A glutamate on an exposed helix stood out at this site on 2-iminobutanoate/2-iminopropanoate deaminase from Atribacterota, because it hydrogen-bonded to a stretch of CDR2 backbone in the starting binder, a 112-residue nanobody.

Target sequence: MDSIQVVVAGPKNVPYSGALYAGDFIYVSGQVPLDESKQVVGEDIETQTTFVLEKIETLLAKAGANLNHIVKTTVFLTDMKNFSKMNEAYGKKFKDIYPCRSCIEVGQLPAPVLIEIEAIAYFPKK

Starting nanobody: EVQLVESGGGLVQAGGSLRLSCVASGIDSNMFGIAWYRQPPGNERDWVATIGFFLIDYADSVKGRFTVSRDNAKNTLYLQMNSLEPEDTATYYCWDIRGDIWGQGTLVTVSS

A model of the two together, with the target as the first chain:
């Protein structure tokens, strides 16, 4: 019976993991465009989107996966007027097949940022 | 086409240092989204470090001892390895994460 494996632990004193491997899938918690010092990286949506996807990429890389293994994303925006610019930066990060996606406008995110993205990757062990 | 070539491996005594190089061709002007992996003899490949445009991250087992840097003018990524231990013995690979392209590897042997 396969067990759930922690790929990346969550921050100390918070009740979530960074990434979990379960079955053939990697589940990645929502990433926001904050650096290690909790500072926002980028003033515009293009930079924040690119940084968030790089954060997801670095989490997946620890399991040997990359962004092209992602099959589902959920994109949370604080302002849907950013959709087209987010879409442009987002699209540059995927090579062959785009993930399935939901994109919604939210009232507030847990930090003063424009975007949060969560992801699920398909990555069977060999 | 992206191609990656690692170099700088060799035999070193425990406590010693080595610097590995990963020379890239076919990548645009910047060495971003590259990881170092290592494969100890008879074992699976282990993630060592990742360098992105915004982030550098290290495996816990190498933090404080290994440093990644890049020289964009030479399309080269470096892995500086200090305070080497026998368990660092492995073939070291650089990996273009987005393109899923691996180098051929360079062997590092750390003798006790």
């Amino acid at each position: 019976m396969d067990s759930i494996q922690v790929v990346v632990a969550g921050p100390k004193n918070v009740p979530y993991s960074g990434a979990l491997y379960a079955g053939d899938f990697i589940y990645v918690s929502g990433q926001v465009p904050l650096d290690e010092s909790k500072q926002v990286v980028g003033e515009d949506i293009e930079t924040q989107t690119t940084f968030v996807l790089e954060k997801i990429e670095t989490l997946l890389a620890k399991a040997g996966a990359n962004l092209n293994h992602i099959v589902k994303t959920t994109v949370f925006l604080t302002d849907m007027k950013n959709f087209s610019k987010m879409n442009e930066a987002y699209g540059k990060k995927f090579k062959d097949i785009y993930p399935c996606r939901s994109c919604i406008e939210v009232g507030q995110l847990p930090a003063p940022v424009l975007i949060e993205i969560e992801a699920i990757a398909y990555f069977p062990k060999k | 086409e992206v191609q990656l070539v690692e170099s700088g491996g060799g035999l070193v005594q425990a406590g010693g240092s080595l610097r590995l190089s990963c020379v890239a061709s076919g990548i645009d002007s910047n060495m971003f989204g590259i990881a170092w992996y290592r494969q100890p003899p008879g074992n699976e490949r282990d993630w060592v470090a990742t360098i992105g445009f915004f982030l550098i991250d290290y495996a816990d087992s190498v933090k404080g001892r290994f440093t990644v840097s890049r020289d964009n003018a030479k399309n080269t990524l470096y892995l500086q390895m200090n305070s080497l231990e026998p368990e660092d013995t492995a073939t070291y690979y650089c990996w273009d994460i987005r393109g899923d392209i691996w180098g051929q590897g360079t062997l590092v042997t750390v003798s006790s």

All structures and outcomes here were computed predictions, and none was measured at the bench. Residues are numbered sequentially along each chain, without an antibody scheme, making that glutamate target E54.

## Trial 1: CDR2 glycine

G52->Y lowered predicted affinity sharply from the starting design. The glycine had only grazed target E54, and the variant could not be placed reliably. There was probably no room for a large side chain so near the helix.

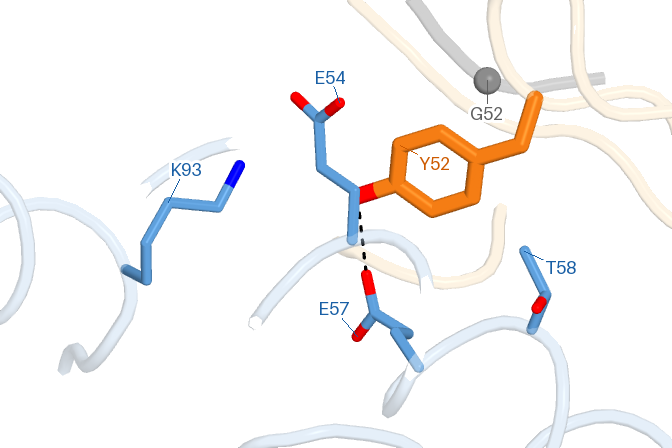
G52->Y near target E54, E57 and T58, with the old residue gray, the new one orange and the target's residues blue. Dashes in these pictures mark polar contacts in a single prediction; the discussion ignores those that don't recur across predictions.

## Trial 2: CDR2 hydrophobic pair

With F54->Y/L55->E, predicted affinity was far lower, and no dependable binding mode emerged. Binder F54 had lain against target V41, T47, T50, F51 and E54, and binder L55 against target F51, E54, K55 and T58. A carboxylate may have suited this partly nonpolar patch beside E54 poorly, though the mutations were not separated.

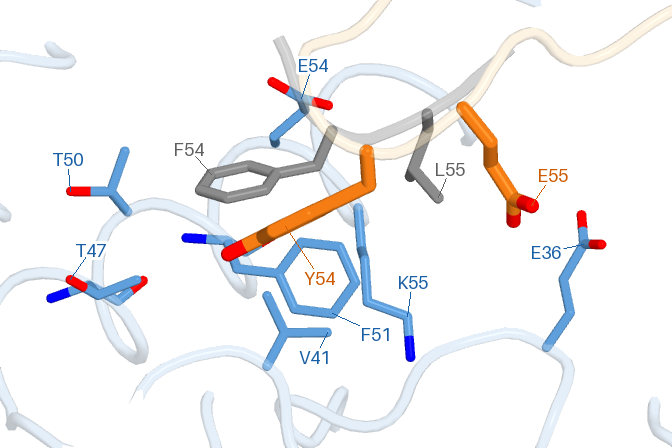
F54->Y/L55->E laid onto the earlier pose, near target V41, F51, E54 and K55.

## Trial 3: CDR3 arginine

R98->Q raised predicted affinity and was carried forward. The arginine had hydrogen-bonded to the backbone of target K92, whereas glutamine bonded to that of K93 and rested against target K95. A neutral polar group plausibly sat more comfortably among these lysines than another positive charge.

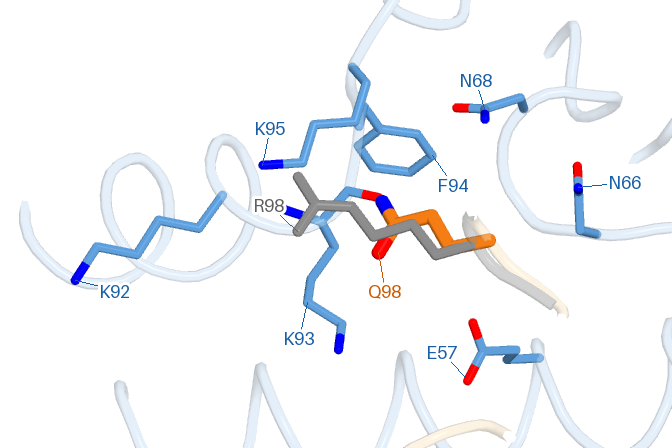
R98->Q beside target K92, K93 and K95.

## Trial 4: A CDR2 exchange

F53->L/L55->F left predicted affinity far lower than in the best design so far. Binder position 53 kept its backbone hydrogen bond to target E54. The new F55 touched the same residues as leucine but lost its own backbone bond to E54, suggesting that the ring displaced the loop, although either mutation could have contributed.

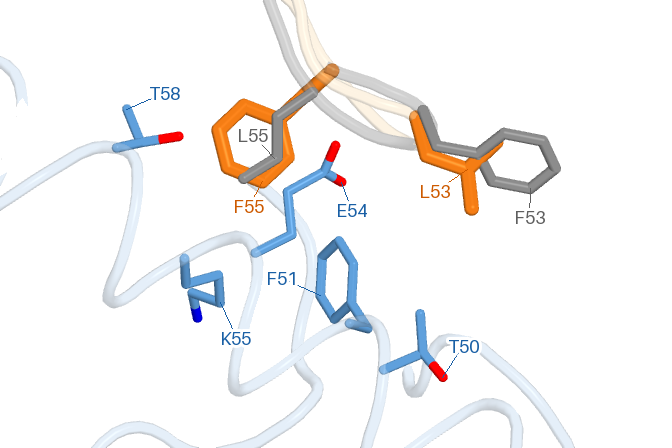
F53->L/L55->F beside target F51, E54, K55 and T58.

## Trial 5: CDR2 and CDR3

Predicted affinity fell steeply with F54->L/L55->F/I97->S/Q98->R. Binder I97 had nestled against target E57, A61 and N66, a surface that serine would cover less well, and arginine restored a positive charge near the target lysines. The variant's placement was too uncertain to single out a cause.

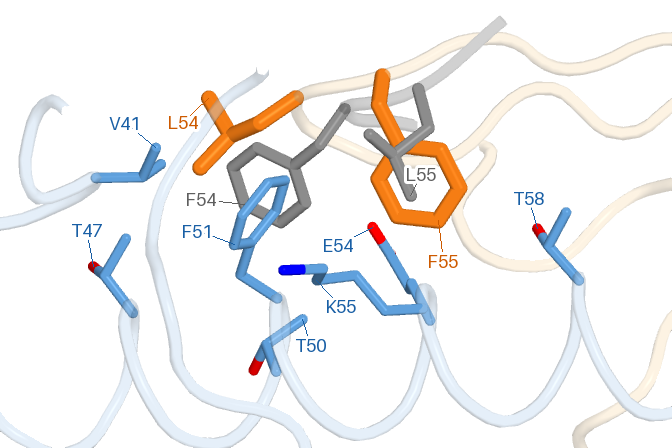
The F54->L/L55->F mutations near target V41, F51, E54 and T58.

## Trial 6: Positions 52 and 97

G52->Q/I97->V gave much lower predicted affinity and no trustworthy arrangement of the complex. Valine trimmed the side chain facing target A61, while glutamine added bulk beside target E54. Crowding at binder position 52 seemed the likelier cause, given trial 1.

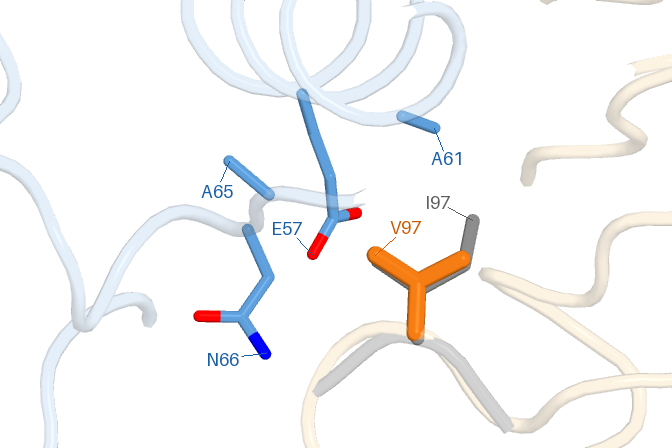
The I97->V mutation near target E57, A61 and N66.

## Trial 7: Positions 55 and 97

After L55->F/I97->R, predicted affinity dropped heavily. Both mutations put larger residues where aliphatic ones had fitted, against target F51 and A61 respectively. Either could have disturbed the fit, but the new contacts could not be established.

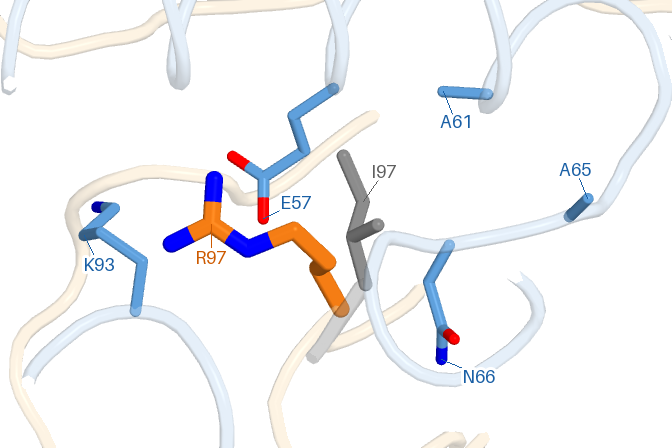
The I97->R mutation laid onto the earlier pose, near target E57, A61 and N66.

## Trial 8: Tryptophan at 55

L55->W alone made predicted affinity far lower, leaving the nanobody without a settled position. The space that leucine had filled among target F51, E54, K55 and T58 was probably too tight for an aromatic ring, consistent with the phenylalanine variants.

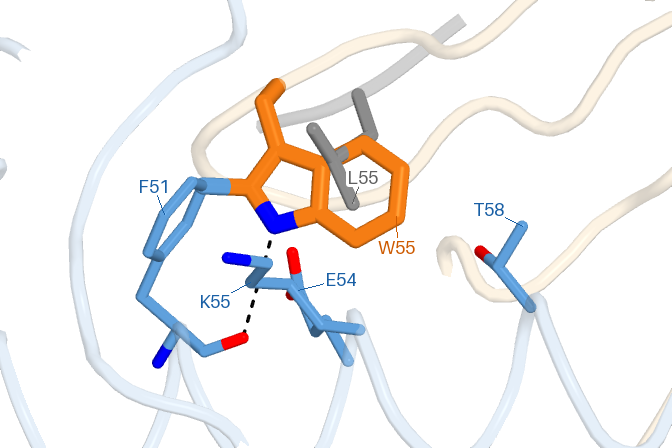
L55->W among target F51, E54, K55 and T58.

## Trial 9: Tyrosine at 98

Predicted affinity fell with Q98->Y. Tyrosine leaned on target K93 and K95 but lacked glutamine's hydrogen bond to the K93 backbone. The added packing apparently did not repay the lost polar contact.

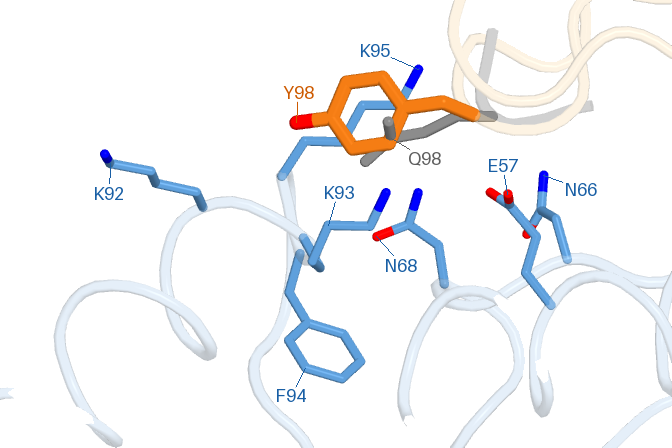
Q98->Y beside target K93 and K95.

## Trial 10: Across the CDRs

G33->F/F53->Y/D57->V/W95->R brought a large fall in predicted affinity. Binder F33 gained packing against target E54 and E57, and Y53 kept the backbone bond to E54. Binder V57 met target T58 and removed a like charge near target E36, but gave up the salt bridge to K62.

Binder W95 had covered target A61, G64 and A65, whereas arginine only hydrogen-bonded to the G64 backbone. Binder Y37 lost its bond to that backbone, and binder T50 its contact with target T58. Together the losses presumably outweighed the gains.

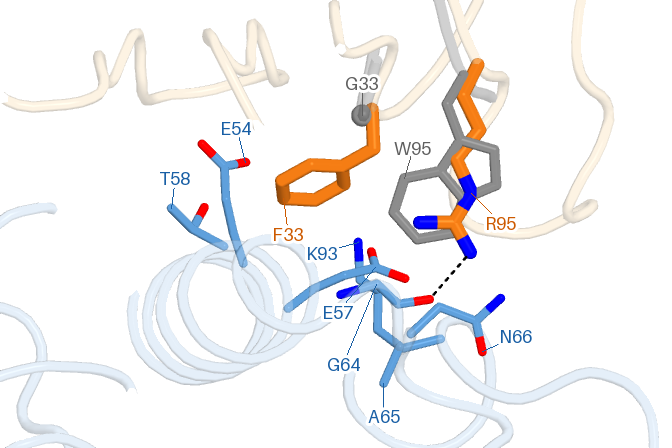
The G33->F/W95->R mutations near target E54, E57, G64 and A65.

## Trial 11: Positions 55 and 99

Predicted affinity rose with L55->I/G99->N, and both mutations were kept. Isoleucine preserved leucine's packing partners and backbone bond to target E54. Asparagine brushed target K95, where glycine had made no lasting contact, while binder T50 lost its packing against target T58. These small shifts did not clearly explain the rise.

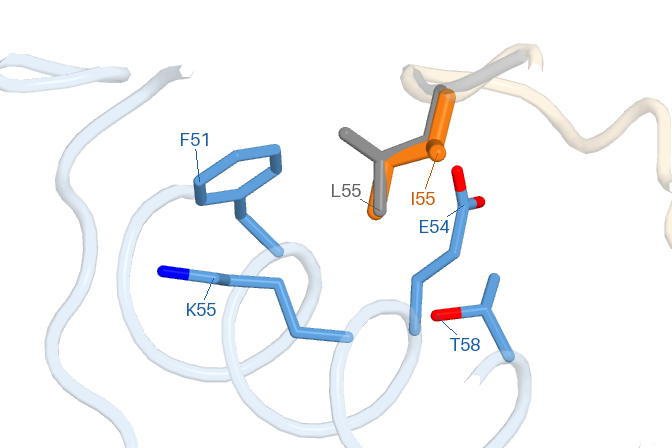
The L55->I mutation among target F51, E54, K55 and T58.

## Trial 12: Neighbours in CDR3

I97->G/Q98->Y sent predicted affinity far lower. Glycine lost isoleucine's packing and its backbone bond to target N66. In the best design so far, binder Q98 hydrogen-bonded to target N66, N68 and K93, but tyrosine merely skimmed K92, F94 and K95. Contacts of binder Y37, W47 and W95 also changed, suggesting that the interface shifted once CDR3 lost its hold.

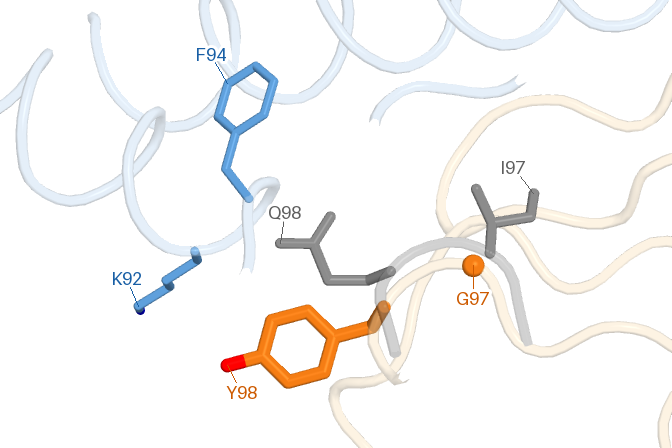
I97->G/Q98->Y near target K92 and F94, with the old binder laid onto the new pose.

## Trial 13: Arginine and aromatics

With G33->R/F54->W/W95->F/Q98->Y, predicted affinity was much lower and the complex poorly defined. The mutations enlarged the ring facing target F51, shrank the one over target G64, added charge near target E57 and repeated the tyrosine of trial 9. Their shares in the fall remained unknown.

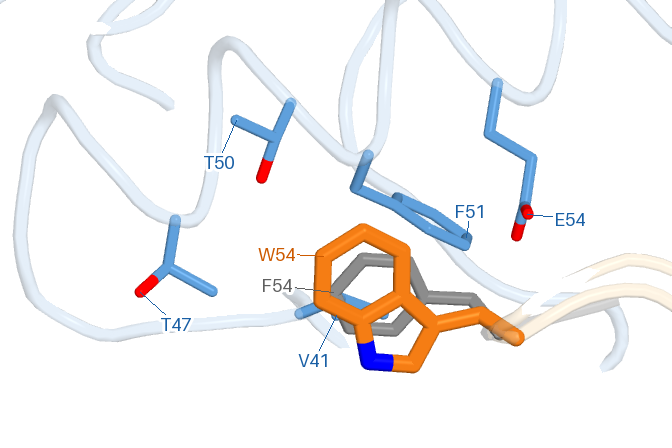
The F54->W mutation near target V41, T47, T50, F51 and E54.

## Trial 14: CDR1 and CDR2

G33->T/I34->M/F53->H/F54->Y gave higher predicted affinity and became the best design so far. Where glycine had hardly reached target E57, threonine packed against it and formed a hydrogen bond. Binder H53 and Y54 retained their predecessors' contacts, and position 34 still made no steady contact with the target. The new bond was a plausible contributor, but it was not tested alone.

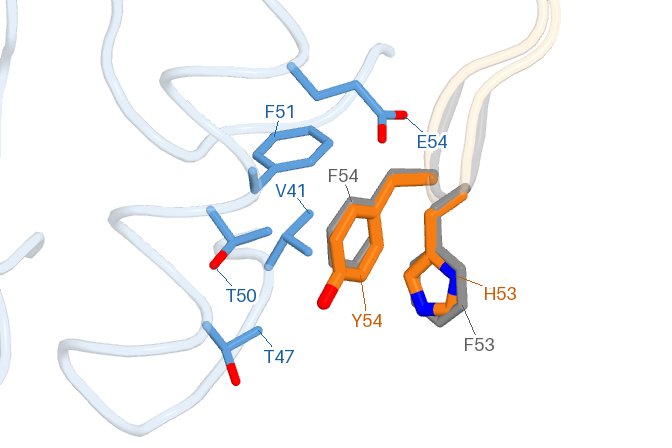
The F53->H/F54->Y mutations near target V41, T47, T50, F51 and E54.

## Trial 15: Positions 52 and 53

Predicted affinity fell sharply with G52->K/H53->N, and no reliable complex was obtained. Binder position 53 had bonded to target E54 through its backbone with several different side chains, so suspicion again rested on added bulk at position 52.

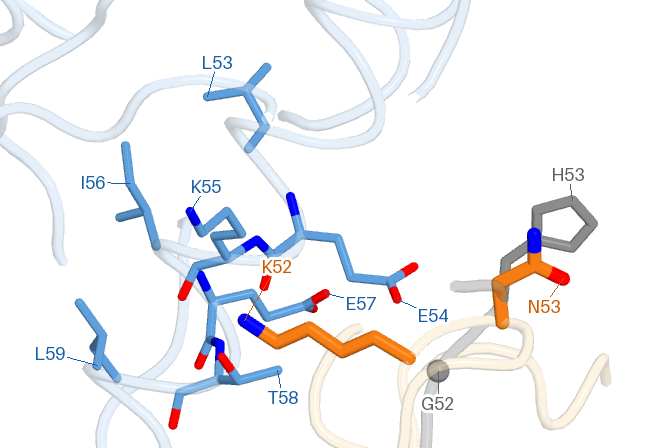
G52->K/H53->N laid onto the earlier pose, near target E54, E57 and T58.

## Trial 16: Positions 97 and 100

I97->V/D100->N left predicted affinity essentially unchanged and was not carried forward. Valine kept the packing against target E57 and N66 and the backbone bond to N66, and also touched A61. Binder position 100 only grazed N66 in either form. This tolerance supported glutamine as the main problem in trial 6.

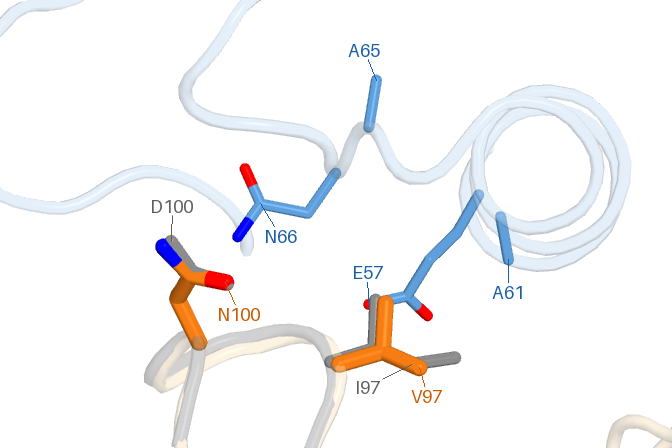
I97->V/D100->N near target E57, A61 and N66.

## Trial 17: Tryptophan at 97

I97->W lowered predicted affinity greatly, with no convincing placement on the target. The indole was probably too large for the space that isoleucine had occupied between target E57 and N66.

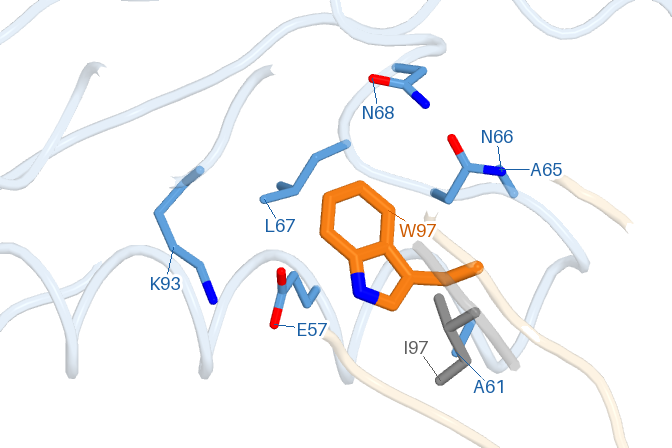
I97->W near target E57, A61, N66 and N68.

## The overall best

The design from trial 14 was the best overall, with far higher predicted affinity than the start. It carried G33->T/I34->M/F53->H/F54->Y/L55->I/R98->Q/G99->N. In its modelled complex, the backbone of binder Q98 hydrogen-bonded to target N68, and binder N99 bonded to target K95.

Final nanobody: EVQLVESGGGLVQAGGSLRLSCVASGIDSNMFTMAWYRQPPGNERDWVATIGHYIIDYADSVKGRFTVSRDNAKNTLYLQMNSLEPEDTATYYCWDIQNDIWGQGTLVTVSS

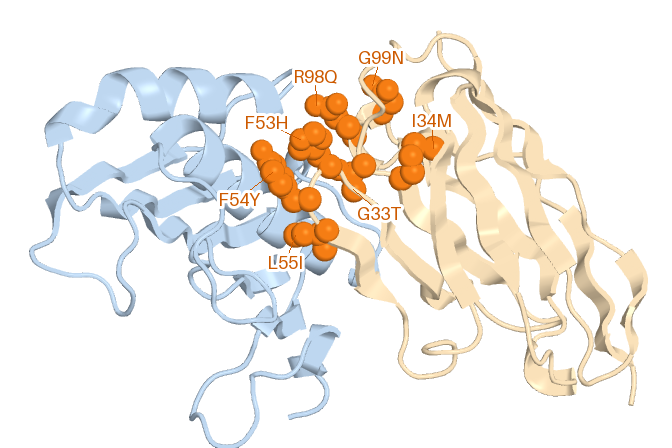
The whole final complex, with the target pale blue, the binder pale orange and side chains that differ from the start as orange spheres.

## What the target wanted

The predictions favored a CDR2 whose backbone at positions 53 to 55 bonded to target E54. That went with glycine at binder position 52, phenylalanine or tyrosine at 54 against the patch around target V41 and F51, and leucine or isoleucine at 55. Threonine at binder position 33, bonding to target E57, was part of the best combination.

In CDR3, they favored tryptophan at 95 over target A61, G64 and A65, isoleucine or valine at 97, and neutral, polar glutamine at 98 beside the target lysines. The best design also kept binder W47 and D57 against target K62, and binder Y37 bonded to the nearby target backbone.

The predictions argued against bulk at binder position 52, aromatic or acidic residues at 55, very small or large residues at 97, and arginine or tyrosine at 98, although several of these were seen only alongside other mutations.